The target is a neutral zinc metallopeptidase from Alphaproteobacteria. Its binding site combines helices with neighboring loops, presenting hydrophobic side chains, acidic groups and exposed backbone.

Target sequence: MSSRSSLSAGWTGAAPDADALFAMAEAALETMPDVFRPHIEGVVISIEEFADDEVLASLGIEHPYDLTGLYEGRPLTERSIGESGGMPDRVTLYRIPILVEWIEGGERLDWLVRHVLIHEIGHHFGFSDDDMHALEDMA

The starting design is a 64-residue minibinder that meets this site mainly through two helices.

Starting sequence: MEEYSREFLDQLLDLLVAFAQLRQQGPPITEDSEGWLETDGERIEISRKKALAIFRENWARFRR

The predicted pose of the binder on its target:
């Protein structure tokens, strides 16, 4: 029987697992701003504990806690109309970095998951940070 | 103990999550807020600040 940690009663759950984050990511993708929707149809969601060292190195990121998500796919300018048979785009959420950011911050976890997704998708398609903040507020 | 087991770090994460959930519904949670863990039949009290520091410093070693 594992130990429970508590200052006060009112909760009983373990830390959210990959399935919980996956469900939040699915829900968040359903609420993405309309400008994103045609470009992310069929995107594959992955949940991993951390980015591996190869990914971190390719992005110039020194600390594994600094990467909360990653969108992989071709930029909008390289997609052709009617392209088929290619690999779907993939968005990966990194569970431990996300949970630590949530623990240190004051936002709901579902909000943070959506925030990470909007910023990874928006960065991939060339949106500015100001544009992405505006899109978050509209949704 | 200088090295922390995966099981202990899992318990720290659960405690930190409990603090995050309490923050959203109750009194303020600060760095000095305390919780406790039970391991090997002993109760260990630990601050939120220390729990987070231990977790962050040690969990990355269990990356696969």
């Amino acid at each position: 029987m594992s130990s429970r940690s508590s200052l006060s009663a009112g909760w009983t759950g373990a830390a959210p697992d990959a399935d919980a984050l996956f469900a939040m990511a699915e829900a968040a993708l359903e609420t993405m701003p309309d400008v994103f929707r045609p470009h992310i149809e069929g995107v594959v969601i992955s949940i991993e504990e951390f980015a591996d060292d190869e990914v971190l190195a390719s992005l110039g990121i020194e600390h594994p806690y600094d990467l909360t998500g990653l969108y992989e796919g071709r930029p909008l300018t390289e997609r052709s109309i009617g392209e088929s048979g290619g690999m779907p785009d993939r968005v990966t959420l990194y569970r431990i970095p996300i949970l630590v950011e949530w623990i240190e911050g004051g936002e709901r976890l579902d909000w943070l998951v959506r925030h990470v997704l909007i910023h990874e998708i928006g960065h991939h398609f060339g949106f500015s940070d100001d544009d992405m903040h505006a899109l978050e507020d509209m949704a | 103990m200088e090295e922390y087991s995966r099981e202990f770090l899992d318990q720290l994460l659960d405690l930190l999550v409990a603090f995050a959930q309490l923050r959203q519904q109750g009194p303020p949670i600060t760095e000095d807020s305390e919780g406790w863990l039970e391991t090997d039949g002993e109760r260990i009290e630990i601050s939120r600040k220390k729990a987070l520091a231990i977790f962050r410093e040690n969990w990355a070693r269990f990356r696969r």

All structures and binding effects described here come from computation, and none is measured. Each variant is built on the current lead and compared with it.

What happens when the starting binder takes Q24N in its first helix and R56K in its second? The predicted effect is positive, and this variant becomes the current lead. K56 keeps the arginine's contacts with target Y65 and V100 and adds a salt bridge to target E104. N24 gives up the glutamine's faint contact with target E107 and R108, while binder R23 gains a hydrogen bond to the backbone of target E107. The new polar contacts may help, but neither substitution can be credited alone.

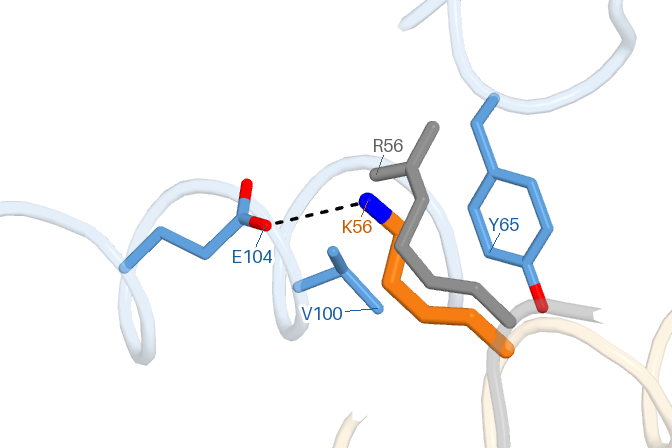
R56K is shown with target Y65, V100 and E104, with the old side chain in gray, the new one in orange and target residues in blue. Dashes in these pictures mark polar contacts in a single prediction; some don't hold up in repeat predictions, and the text doesn't count them.

Does P27E, in a binder loop, make a difference? It is predicted to boost binding and is carried forward. Neither proline nor glutamate has a lasting contact with the target. Nearby, however, binder N24 now hydrogen-bonds to target W102 and the E107 backbone and rests against target R108, while binder R23 loses its bond to that backbone. Proline restricts a chain's shape, so removing it may let the end of the helix settle differently.

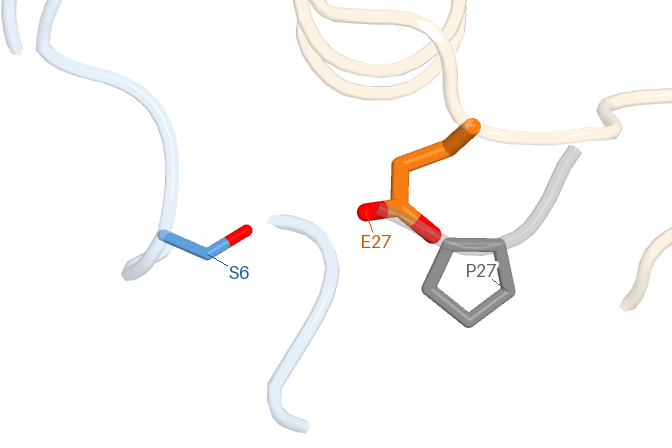
P27E is shown with target S6.

What about a larger, aromatic side chain in the first helix, L13F? Predicted binding is about the same, so the current lead stays. Leucine touches target A15 and L99, and phenylalanine also reaches target I96 and I103. Meanwhile binder R63 loses its hydrogen bond to the backbone of target A51, so a local gain may be offset elsewhere.

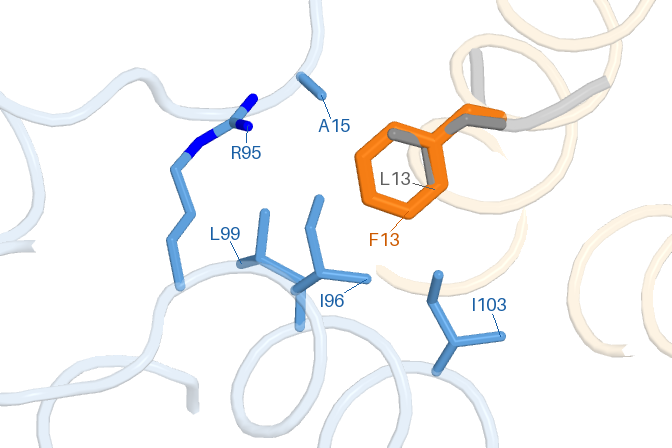
L13F is shown with target A15, R95, I96, L99 and I103.

How does exchanging one aromatic ring for another fare, with W59Y in the second helix? The predicted effect is positive, and Y59 joins the current lead. Tyrosine lies against target F50 and I96, just as tryptophan does. Elsewhere, binder L22 gains contact with target W11, and the binder's K56 backbone loses a hydrogen bond to target Y65. The smaller ring may fit this hydrophobic patch more comfortably, though the contacts give no clear explanation.

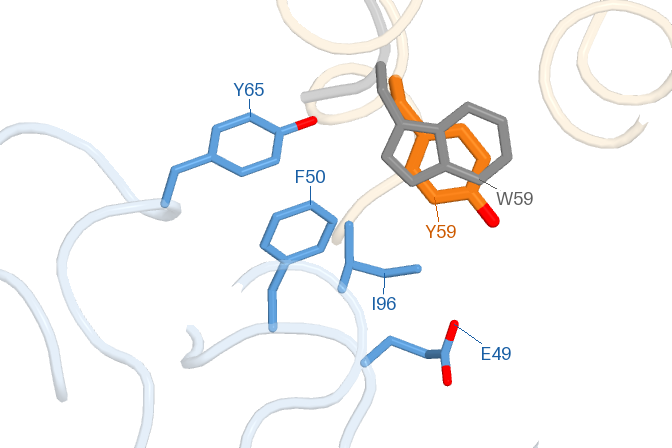
W59Y is shown with target E49, F50, Y65 and I96.

What comes of pairing A18M in the first helix with S33T in a loop? The predicted effect is neutral, and neither is kept. Methionine meets target W11, which alanine already reaches, and binder position 33 has no stable partner either way. Binder R64 gains a salt bridge to target D53, while binder L22 loses target W11. The longer side chain at position 18 finds nothing new to hold.

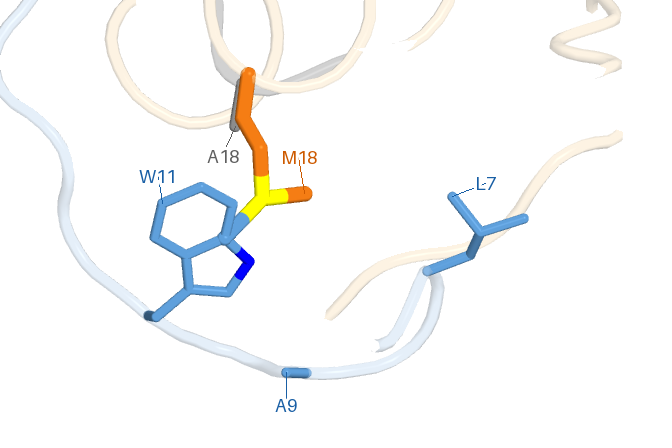
A18M is shown with target L7, A9 and W11.

And if F19I in the first helix comes with P28S in a loop? This variant is predicted to diminish binding and is dropped. Binder F19 leans on target L7, a contact that isoleucine fails to maintain, while binder position 28 engages the target in neither form. Losing the ring's hydrophobic reach is a plausible cause, although the loop substitution could also contribute.

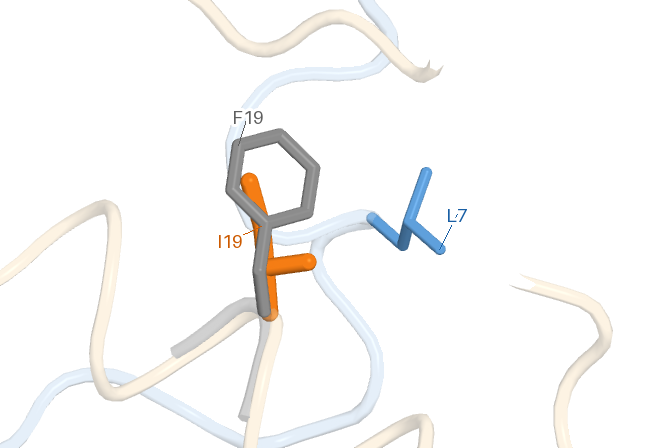
F19I is shown with target L7.

Does trimming a methyl group from the binder's second strand, with I44V, matter? Predicted binding is essentially unchanged, and the current lead keeps I44. Neither side chain has a steady contact with the target, which fits a conservative substitution away from the interface.

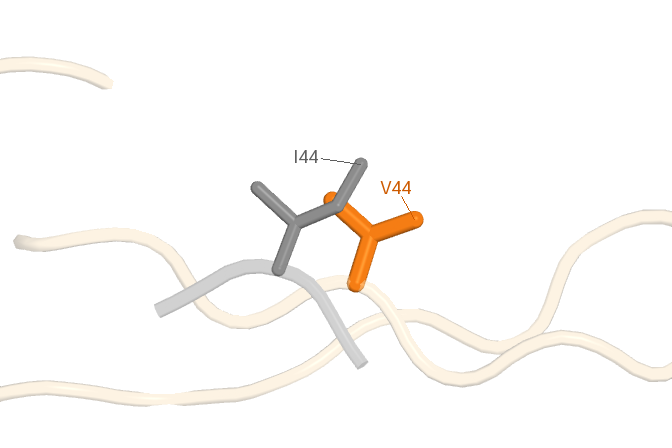
I44V is shown, with no target residue close enough to draw.

What does Q25A do in the first helix? It leaves predicted binding about level and is not adopted. Neither glutamine nor alanine holds on to the target. Binder A18 picks up target T12 while binder L22 lets go of target W11, a reshuffling with no evident net effect.

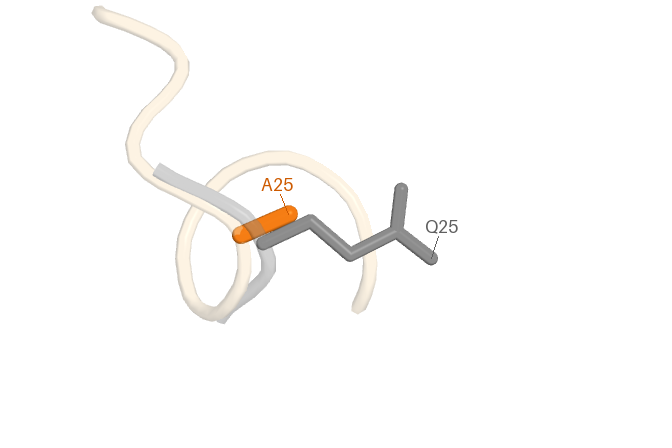
Q25A is shown, with no target residue near enough to appear.

Suppose the binder's loop takes E27A while K56R restores the original arginine: what follows? The predicted effect is neutral, so E27 and K56 remain. Position 27 still has no target partner, and arginine matches lysine, touching target Y65 and V100 and forming the salt bridge to target E104. Unless the two substitutions cancel, this suggests that lysine is not special here, and that the earlier gain at position 27 owes more to losing proline than to adding charge.

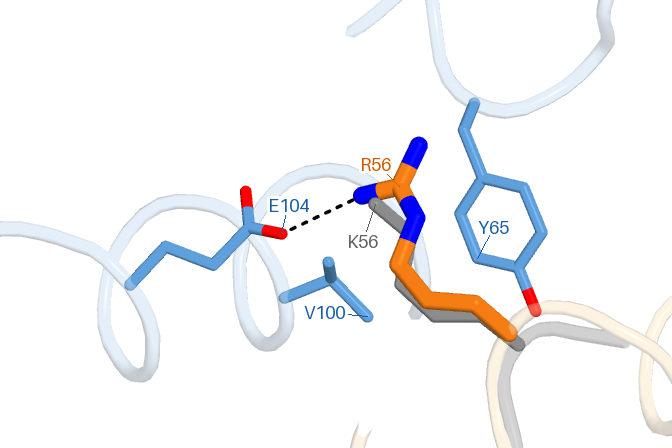
K56R is shown with target Y65, V100 and E104.

What does the loop substitution S33T do by itself? Predicted binding hardly moves, and serine stays. Neither residue makes a persistent target contact. Binder L22 again parts from target W11 without apparent cost, which suggests that this contact carries little weight.

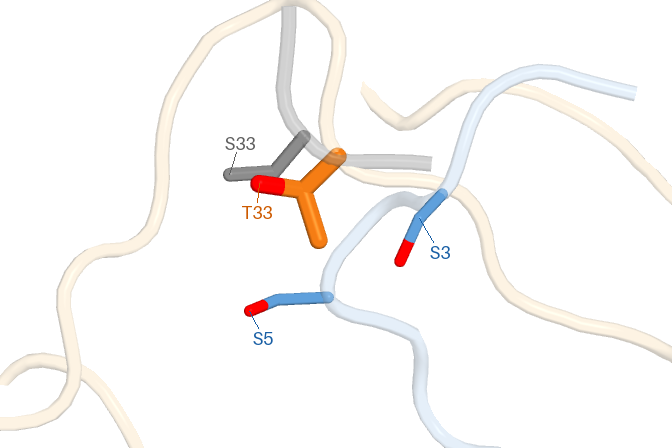
S33T is shown with target S3 and S5.

How does the binder respond to W36D, which replaces a large ring in its first strand with a small acid? The prediction is about the same, and the current lead stands. Tryptophan lies against target S6 and S8, whereas D36 makes a backbone-to-backbone hydrogen bond with target L7. Binder L22 also loses target W11. The new bond may compensate for the ring, or the ring may contribute little.

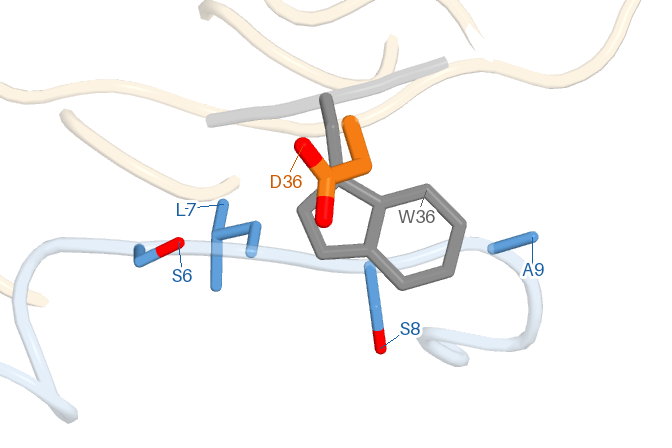
W36D is shown with target S6, L7, S8 and A9.

What of V17E in the first helix together with R43L in the second strand? The predicted effect is negative, and both are discarded. Glutamate has the same target neighbors as valine, A15, P16 and W102, while binder position 43 has none before or after. A carboxylate in such nonpolar surroundings probably pays for shedding water without gaining a charged partner. An effect of R43L on the binder itself cannot be excluded.

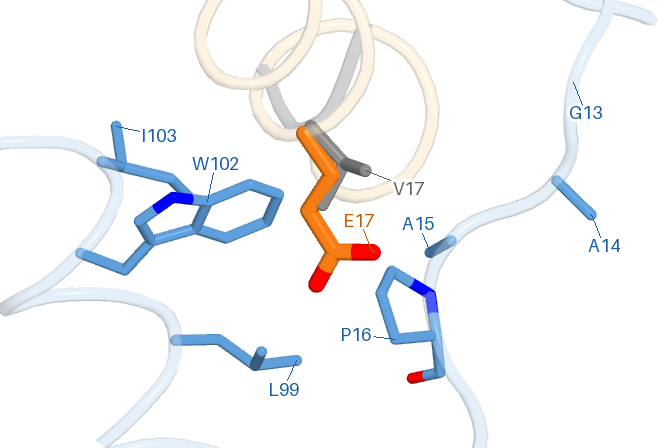
V17E is shown with target residues including A15, P16 and W102.

What happens when F55I exchanges one hydrophobic residue for another in the second helix? It is predicted to diminish binding, so F55 stays. The phenyl ring sits against target I96 and V100, but isoleucine only grazes V100. A new contact between binder A60 and target F50 does not make up the difference. This patch on the target helix appears to need the reach and broad face that the ring supplies.

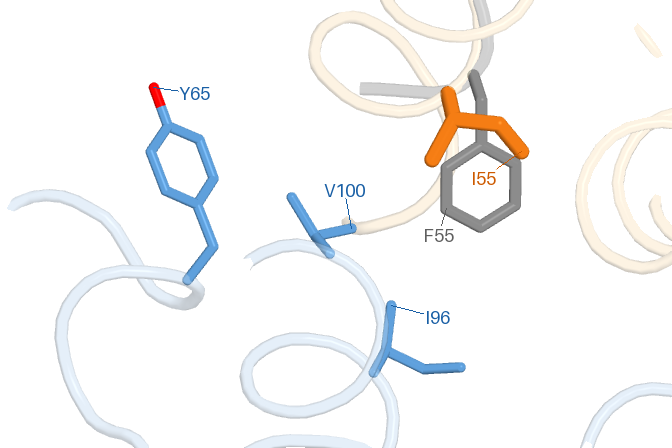
F55I is shown with target Y65, I96 and V100.

Does R64K, at the binder's C-terminus, change anything? Its predicted effect is neutral, and it is not kept. Arginine has no lasting target contact in the current lead, and lysine merely brushes target D53, while binder L22 slips off target W11. With the positive charge preserved at a loosely engaged position, little seems to be at stake.

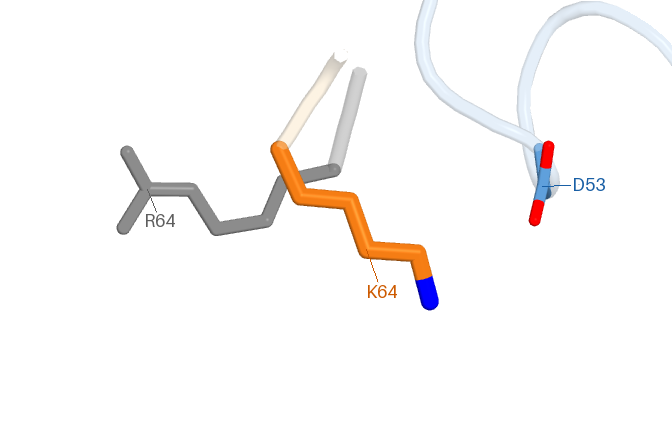
R64K is shown with target D53.

What if A53R adds a positive charge to the binder's second helix? Predicted binding stays about where it is, and so does the current lead. Neither alanine nor arginine settles against the target. Although the site has several acidic residues, the added charge finds no partner among them.

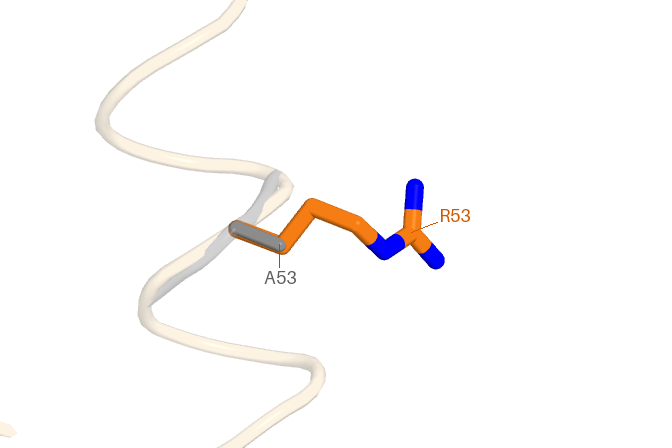
A53R is shown, with no target residue within drawing range.

How do two enlargements fare together, V17I in the first helix and A60R in the second? The pair is predicted to diminish binding and is set aside. Isoleucine keeps valine's contacts with target A15, P16 and W102 and adds L99 and I103. Arginine rests on target Y65, where alanine only skims target F50, P64 and Y65. Binder L15 also reaches target A9, and the binder's K56 backbone regains its bond to target Y65. These gains do not explain the outcome; crowding at either substituted position is one possibility.

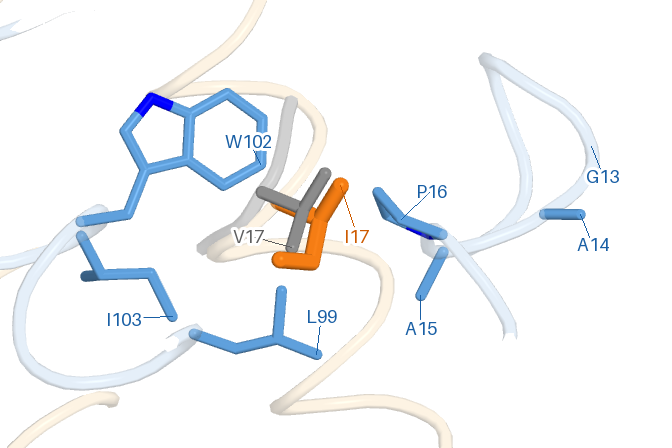
V17I is shown with target residues including A15, P16, L99, W102 and I103.

What results from L16I in the first helix combined with W36E in the first strand? The predicted effect is negative, and neither is carried forward. Binder position 16 still touches target I103, which binder V17 now reaches too. E36 trades tryptophan's contacts with target S6 and S8 for a salt bridge to target R4, and binder L22 loses target W11. Because aspartate is tolerated at position 36, suspicion falls on isoleucine, whose branching near the backbone suits helices less well, but no variant tests it alone.

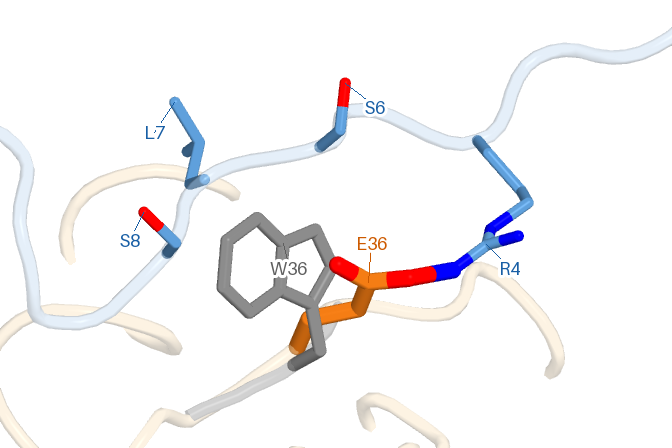
W36E is shown with target R4, S6, L7 and S8.

What does a bulky aromatic do in place of the second helix's lysine, as in K56W? Predicted binding is much the same, and lysine is retained. Tryptophan gives up the target V100 contact and the salt bridge to target E104, but stays against target Y65 and hydrogen-bonds to it through the binder backbone. Binder A60 also meets that tyrosine, so closer engagement there may balance the losses.

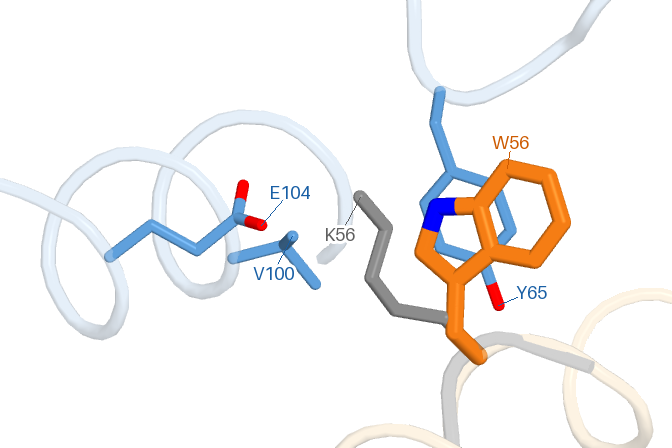
K56W is shown with target Y65, V100 and E104.

And an aliphatic residue at the same position, K56I? The predicted effect is again neutral, leaving the current lead in place. Isoleucine preserves the contacts with target Y65 and V100 and adds a backbone hydrogen bond to Y65, while binder R23 gains contact with target G106. The salt bridge to target E104 disappears, so it seems dispensable.

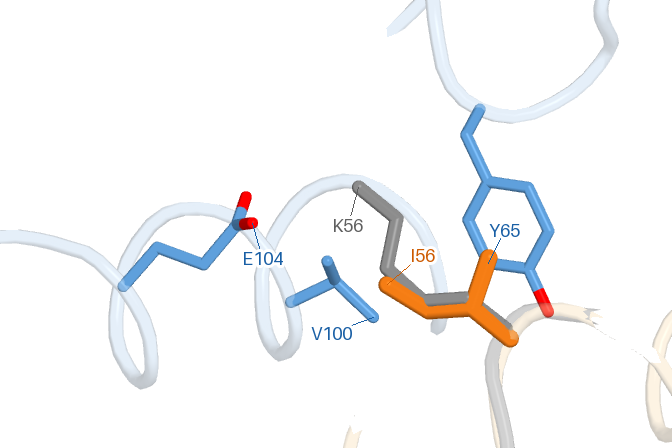
K56I is shown with target Y65, V100 and E104.

The best design overall carries Q24N, P27E, R56K and W59Y. It is predicted to bind far better than the starting design, and its interface is modelled with confidence.

Final sequence: MEEYSREFLDQLLDLLVAFAQLRNQGEPITEDSEGWLETDGERIEISRKKALAIFKENYARFRR

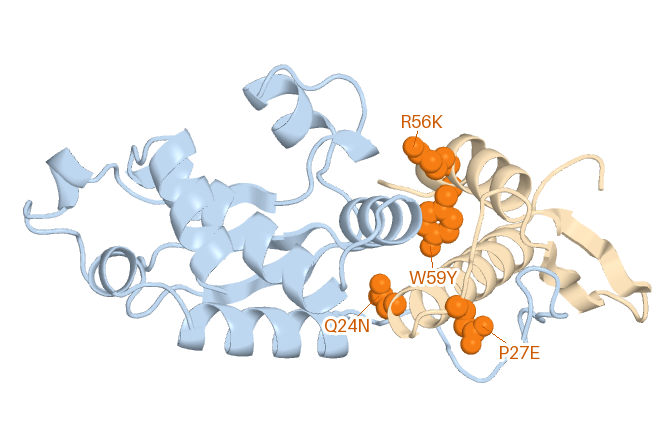
The final complex is shown with the target in pale blue, the binder in pale orange and the side chains that differ from the start as orange spheres.

What, then, does this target want from a binder? The predictions favor two helices with well-fitted hydrophobic faces. On the first, binder L16, V17 and A20 together cover target A15, P16, W102 and I103, with a compact, nonpolar valine apparently preferred at position 17, while the aromatic F19 reaches target L7. On the second, they favor phenylalanine over isoleucine at position 55, against target I96 and V100, and tyrosine over tryptophan at position 59, against target F50 and I96.

Polar contacts border this core in the model. Binder R23 and R48 hydrogen-bond to the target backbone around I103, binder N24 bonds to target W102 and E107, and binder R63 pairs with target D53. Binder position 27 does better without proline, and position 56 accepts basic, aromatic or aliphatic side chains, all of which stay against target Y65.

The predictions argue against removing the ring at binder position 55. Less certainly, since the evidence comes from paired substitutions, they also argue against removing the ring at 19, adding charge or bulk at 17, or placing isoleucine at 16. An extra contact or salt bridge is not enough reason to expect stronger binding.